# A nanobody against ThiS, side chain by side chain

The target was thiamine biosynthesis protein ThiS from Actinomycetes: MTSTVSVNGADRELAADATIAAIVDDIAGGSRGVAVAVDGVVLPRERWGSTVGELEPSAIDVLTAVQGG

The starting binder was a nanobody of 121 residues: EVQLLESGGGEVQPGGSLRLSCAASGFTLSNYYTSWYRQAPGKQREWVSTINVKGTTYYAESVKGRFTISRDNAKNTLYLQMSSLRAEDTAVYYCAALRASKYDLDAKYYWGQGTLVTVKP

Predicted starting complex, target first:
Amino acid sequence: MTSTVSVNGADRELAADATIAAIVDDIAGGSRGVAVAVDGVVLPRERWGSTVGELEPSAIDVLTAVQGG
Amino acid sequence: EVQLLESGGGEVQPGGSLRLSCAASGFTLSNYYTSWYRQAPGKQREWVSTINVKGTTYYAESVKGRFTISRDNAKNTLYLQMSSLRAEDTAVYYCAALRASKYDLDAKYYWGQGTLVTVKP
């Protein structure tokens, strides 16, 4: 089962068992210097094992040091 | 170096409006993931609203349609326009700013000192 989630402003279909860590790796190519927010709330790195099914996000923002400045 | 200073809190009647401000110094707010949180007496701190680097806004369900977050880049200031206020909105409101760093593995918010909003019954 998949759901449509906005990731950095672009819609993506994500499986319910997809983890935040996997999404970060796909978007940023790694986790170094990355922060993640789900529906506007920052998700600490120890929580990146959480899944789309658990979080039920509408939007995920992946922040990298390069993009932020 | 990073400093956030909230203002605009006060006492208001139910149904009233207030605008909170958070003035930033030592950094450019528009480069940051910026949020409002609140903490009522005896409760855990609760997320209220976020405006992301691109300007996309997010709201907690309890405040959708009543609160509007905005940012004035010329004044380097974050705002929270609150309308239709209720007793349950009584809390100390905090602004917070976040930016990823290649040296920090965990994200950390920079926090202001807070401004009190009291909605009188």

The site lay on the target's strands around Val34 to Ala37 and Asp61 to Thr64, the adjoining loops, and Arg45 in a helix. At the start, binder Tyr33, Asn52 and Tyr58 hydrogen bonded to target Asp61, and binder Trp47 and Thr50 to the backbone of target Gly40. CDR3, the nanobody's third binding loop, touched target Val34, Val42, Arg45, Leu63 and Thr64. Numbering runs sequentially along each chain and follows no antibody scheme.

All structures and outcomes were computed rather than measured, with each effect judged by comparing predicted interfaces. Every candidate was built from and compared with the reference, the best design up to that point.

## CDR3 beside the target's strands and helix

The predicted outcome of A100V for engagement of the target was a loss. Ala100 in CDR3 had rested against target Val34, Leu63 and Thr64, whereas the valine candidate could not be placed reliably. A branched side chain may have been awkward for the loop as it then lay. The starting design remained the reference.

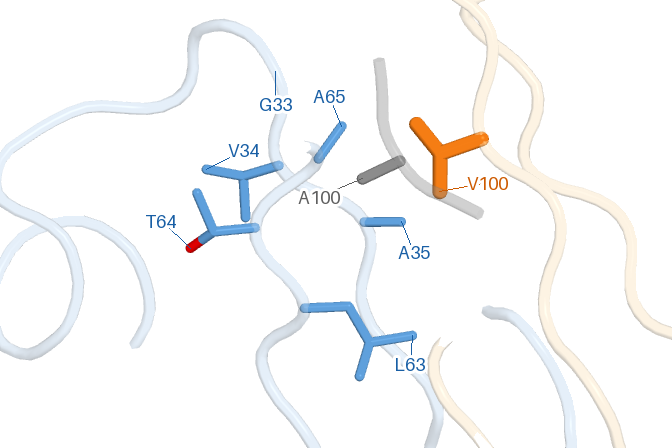
A100V is shown with the old side chain in gray, the new one in orange, and target residues including Val34, Leu63 and Thr64 in blue. Here and below, any dashes link polar atoms that lie close in one sampled model; only those that persist from model to model count as bonds in the text.

With D106S, the computed affinity for the target fell. Binder Asp106, further along CDR3, had only grazed target Arg45, and serine left the binding geometry uncertain. A negative charge near that arginine may have helped even without close contact. Aspartate was kept.

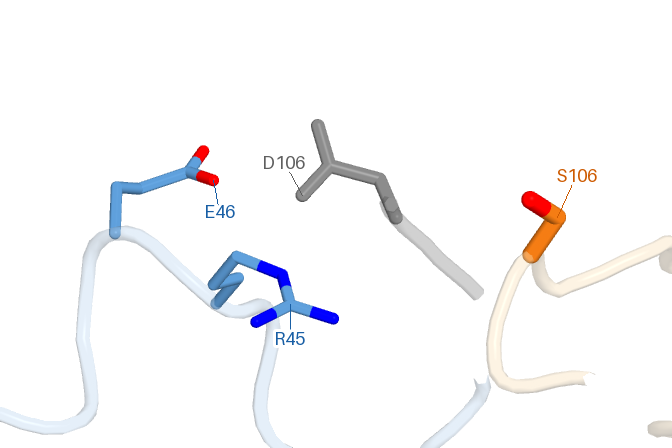
D106S is overlaid on the reference pose, beside target Arg45 and Glu46.

D106L rendered the binder less potent at binding the target in the prediction, and was dropped. No dependable pose showed where the leucine went. Since a small polar residue and a larger nonpolar one had both fared worse, the missing carboxylate near target Arg45 was a plausible common cause.

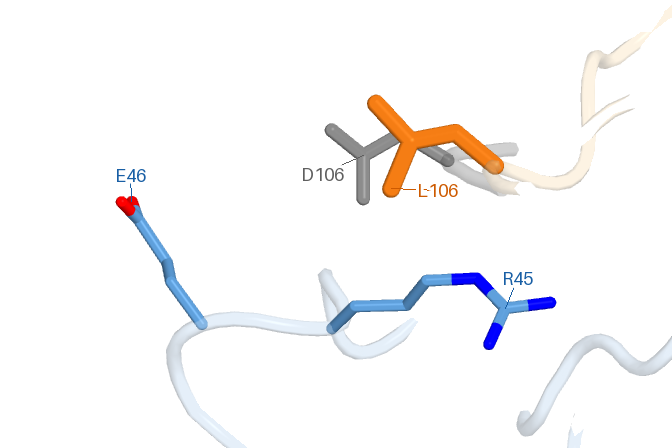
D106L is shown near target Arg45 and Glu46.

## CDR2 at the target's Asp61

Y58H likely disfavored formation of the modelled complex. Tyr58 in CDR2 had lain against target Asp39, Gly40, Ala59 and Asp61, with a hydrogen bond to Asp61. Histidine is shorter and perhaps could not supply both the packing and the bond, although its placement was too uncertain to tell. Tyrosine stayed.

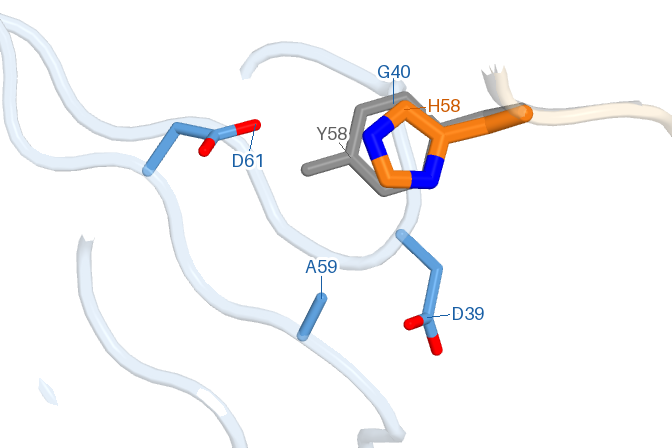
Y58H is overlaid on the reference pose, with target Asp39, Gly40, Ala59 and Asp61.

## CDR1 and the middle of CDR3

Together, N31D, Y103D and L105D probably left the binder holding the target more tightly, as computed, and this candidate became the reference. Binder position 31, in CDR1, had no stable contact before or after. In CDR3, where Tyr103 had made no lasting contact, the backbone of Asp103 hydrogen bonded to target Arg45 and to the backbone of target Gly33. Binder position 105 kept its backbone bond to that arginine.

Nearby, binder Asp104 gained a salt bridge and a backbone hydrogen bond to target Arg45, and binder Ala100 reached target Ala65. The more acidic loop seemed to settle differently around the positive charge, but this comparison could not credit any single mutation.

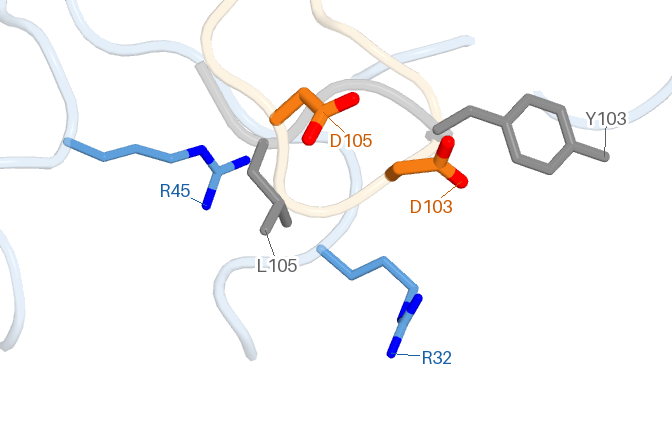
L105D and Y103D are shown with target Arg32 and Arg45.

For the D31N candidate, the interface was predicted to bind better, so the restored asparagine was carried forward. Binder Asp31 had lacked a stable partner and Asn31 merely brushed target Val66, while binder Leu98 lost its packing against target Leu63. These contacts did not explain the gain, but the result suggested that the preceding improvement had come from CDR3.

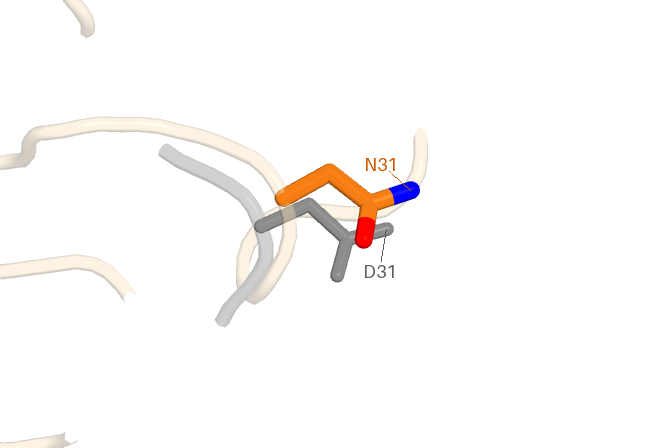
D31N is shown with no target residue near enough to be drawn.

The computed outcome of Y33S for target engagement was a large loss, and the mutation was discarded. Tyr33 in CDR1 had covered target Ala37, Gly40, Asp61 and Leu63 while hydrogen bonding to Asp61. The serine candidate had no trustworthy pose. Serine retains a hydroxyl, but presumably lacked the reach and packing surface that the ring provided.

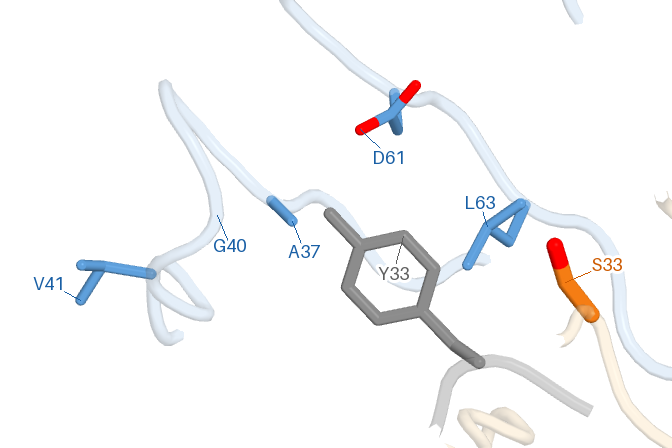
Y33S is shown among target Ala37, Gly40, Asp61 and Leu63.

With A100W, predicted affinity stayed about where it was, and the reference kept alanine. Binder Ala100 by then made only glancing contact with target Gly33, Ala35 and Leu63 to Ala65. Tryptophan packed against target Leu63, Thr64, Ala65 and Gln67 and hydrogen bonded to the Thr64 backbone. There was apparently room for a large ring, but added contact brought no clear benefit.

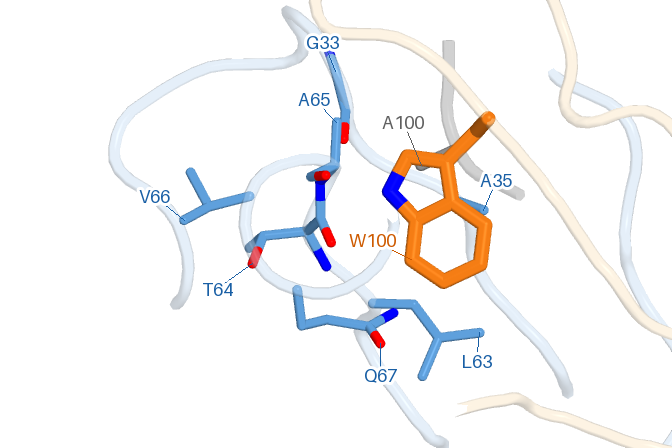
A100W is shown with target residues including Leu63, Thr64, Ala65 and Gln67.

## The rim of the site and the cluster around target Asp61

G26E, Y58H and K102R together rendered the binder far less potent at binding in the prediction, and none was retained. Binder Gly26 in CDR1 had just skimmed target Gly69, as Lys102 in CDR3 had target Arg32 and Gly33. The candidate could not be positioned with confidence. Y58H, already unfavorable alone, was a reasonable suspect, though the rim mutations may have contributed.

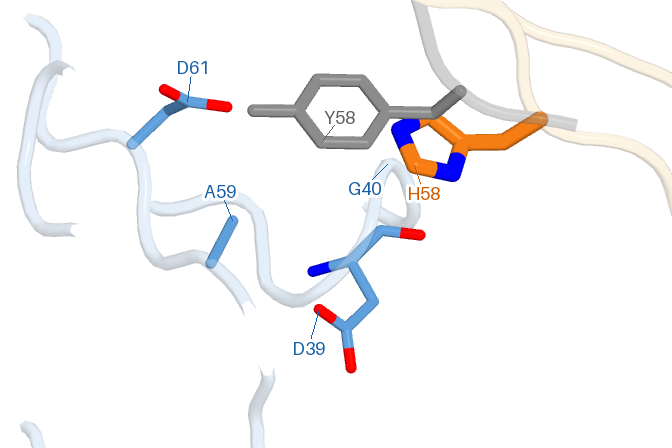
Y58H is shown with target Asp39, Gly40, Ala59 and Asp61.

The combination of Y33L, Y58R and R99Q was expected to disfavor complex formation strongly, so the reference stood. It removed both binder tyrosines that had bonded to target Asp61, along with CDR3's Arg99, which had lightly touched target Val66 and Gly68. No reliable pose emerged. Arginine can pair with aspartate and leucine can pack, but neither reproduces a flat ring tipped with a hydroxyl. The individual costs could not be separated.

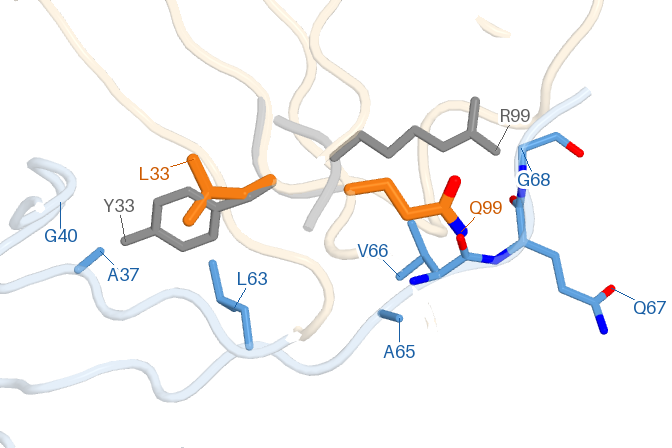
Y33L and R99Q are overlaid on the reference pose, with target residues including Ala37, Leu63, Val66 and Gly68.

Probably, K102Y left the binder holding the target far less tightly, as modelled, and lysine was kept. Binder position 102 traded faint contact with target Arg32 and Gly33 for packing against target Ala65 and a hydrogen bond to its backbone. Binder Ala100 and Asp105 also gained packing, against target Val34 and Arg45 respectively.

However, binder Asp103 lost its backbone bond to target Gly33, and binder Asp104 lost its bonds to target Ser31 and the Arg32 backbone. The tyrosine may have drawn the loop away from interactions worth more than the new ones.

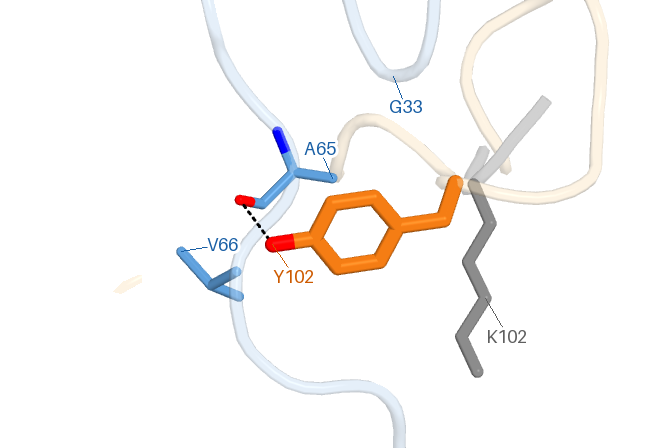
K102Y is shown with target Gly33, Ala65 and Val66.

For the candidate carrying G26L, N52F and D104N, the interface was computed to bind much worse. It had no credible pose and was set aside. Binder Gly26 had been peripheral, but Asn52 in CDR2 had hydrogen bonded to target Asp61, which a phenylalanine side chain cannot do. Binder Asp104 had bonded to target Ser31, Arg32 and Arg45, and neutral asparagine could not preserve its salt bridge to Arg45. Either loss might have mattered, and neither was isolated.

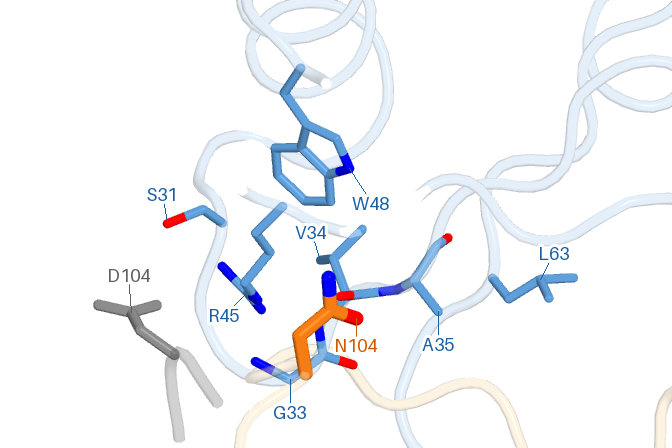
D104N is overlaid on the reference pose, with target residues including Ser31, Gly33 and Arg45.

## CDR3 along the target's Gly33 to Ala35

The predicted outcome of A100V for target engagement was this time an improvement, and the candidate became the reference. Where binder Ala100 had made only light contacts, valine packed against target Val34, Ala35, Thr64 and Ala65, although binder Asp104 gave up its bonds to target Ser31 and Arg32.

The same mutation had been unfavorable in the starting design, which differed only at binder positions 103 and 105. The altered loop plausibly presented valine to this largely nonpolar patch in a way the original could not.

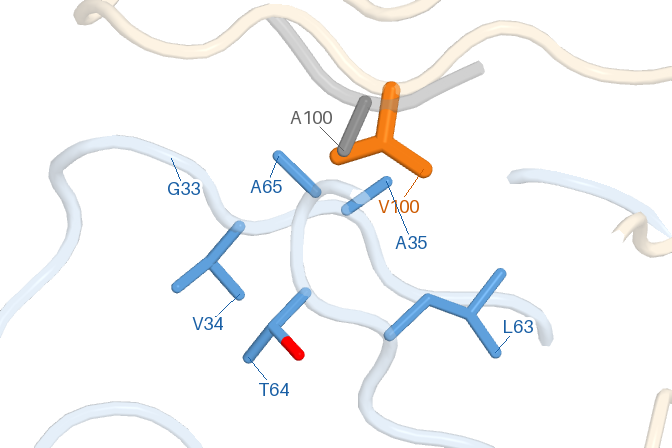
A100V is shown with target residues including Val34, Ala35, Thr64 and Ala65.

With D103Y, computed affinity remained roughly level, and the reference kept aspartate. Binder Tyr103 preserved the backbone bond to target Gly33 and added one to target Arg45, while binder Asp104 regained its bonds to target Ser31 and Arg32. Position 103 worked through its backbone, which may explain its tolerance. This pointed indirectly to L105D as the useful part of the earlier triple mutation, though it was never tested alone.

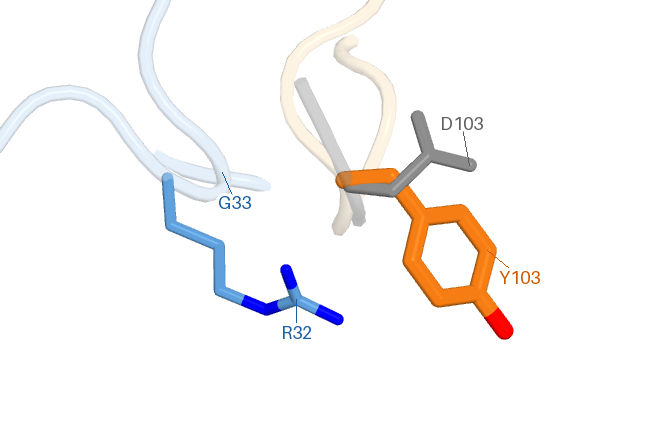
D103Y is shown beside target Arg32 and Gly33.

## Around the target's Gly40 and Val42

T50R, Y58F and Y109P together rendered the binder far less potent at binding, by prediction, and were rejected. Thr50 in CDR2 had hydrogen bonded to the backbone of target Gly40, binder Tyr58 had bonded to target Asp61, and Tyr109 in CDR3 had leaned on target Val42. Arginine added bulk, phenylalanine removed a hydroxyl, and proline constrained the backbone. With the mutations combined and the pose unresolved, none could be singled out.

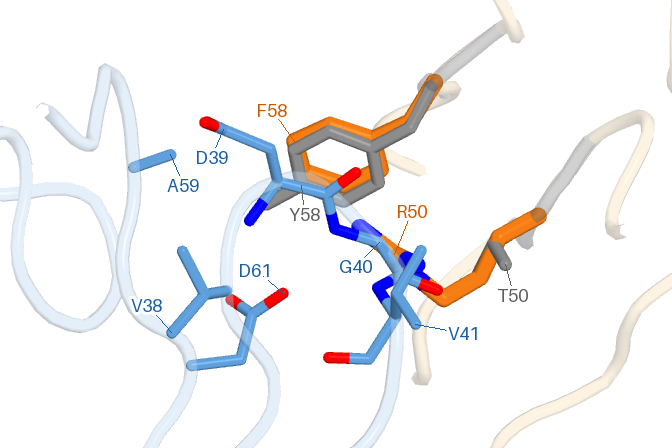
Y58F and T50R are overlaid on the reference pose, with target residues including Asp39, Gly40 and Asp61.

Y33V likely disfavored the modelled complex by a wide margin, so tyrosine stayed. The candidate could not be placed reliably. Like serine, valine was probably too short to span target Ala37, Gly40 and Leu63, and it offered no hydroxyl to target Asp61. Neither a small polar nor a small nonpolar side chain had replaced binder Tyr33 successfully.

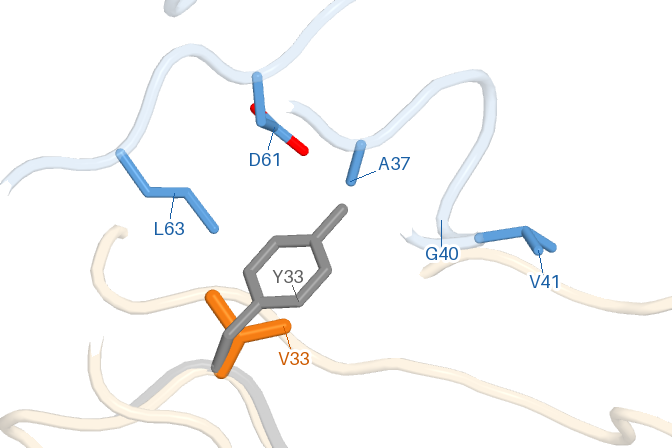
Y33V is overlaid on the reference pose, with target Ala37, Gly40, Asp61 and Leu63.

L98Y, V100L and D105E, all in CDR3, probably left the binder attached far less tightly in the prediction, and were not kept. Binder Tyr98 added target Ala35 and Leu63 to the Val42 contact that leucine had made, and binder Leu100 spread onto target Gly33 and Leu63. Yet binder positions 104 and 105 lost their backbone bonds to target Arg45, binder Asp103 its bond to target Gly33, and binder Asp106 its packing against target Pro44. The larger side chains may collectively have displaced the loop.

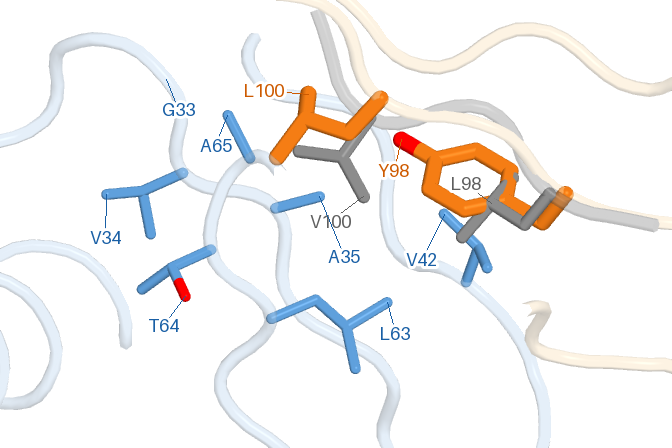
V100L and L98Y are shown with target residues including Gly33, Ala35, Val42 and Leu63.

## The whole interface

The best design carried A100V, Y103D and L105D, and was predicted to bind far better than the start, with a confidently modelled interface: EVQLLESGGGEVQPGGSLRLSCAASGFTLSNYYTSWYRQAPGKQREWVSTINVKGTTYYAESVKGRFTISRDNAKNTLYLQMSSLRAEDTAVYYCAALRVSKDDDDAKYYWGQGTLVTVKP

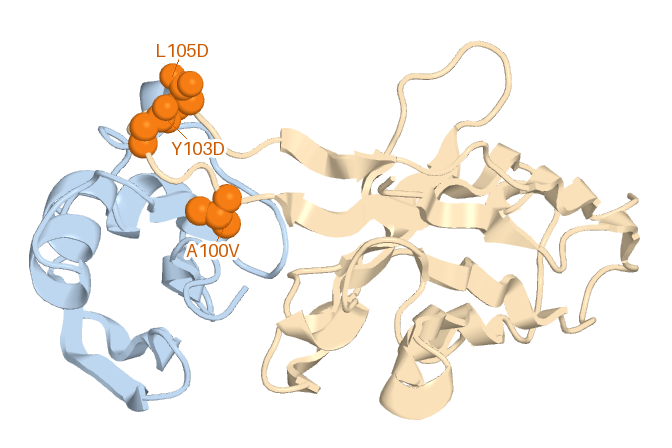
The final complex is shown with the target in pale blue, the binder in pale orange, and side chains that differ from the start as orange spheres.

The predictions favored tyrosine at binder positions 33 and 58, where a ring could pack near target Gly40 while a hydroxyl reached target Asp61. Around them, binder Asn52 also bonded to that aspartate, binder Trp47 and Thr50 to the backbone of target Gly40, and binder Lys54 to that of target Asn8. Binder Leu98 and Tyr109 covered target Val42. These supporting positions were never varied alone, so their preferences remained less certain.

In CDR3, the predictions favored an acidic stretch at positions 104 to 106 against target Arg45, a backbone at 103 able to pair with target Gly33, and, within that loop, valine at 100 for nonpolar packing. They disfavored small residues at binder position 33, histidine at 58, tyrosine at 102, and serine or leucine at 106. They also disfavored extra bulk that gained packing while costing CDR3 its backbone hydrogen bonds to the target.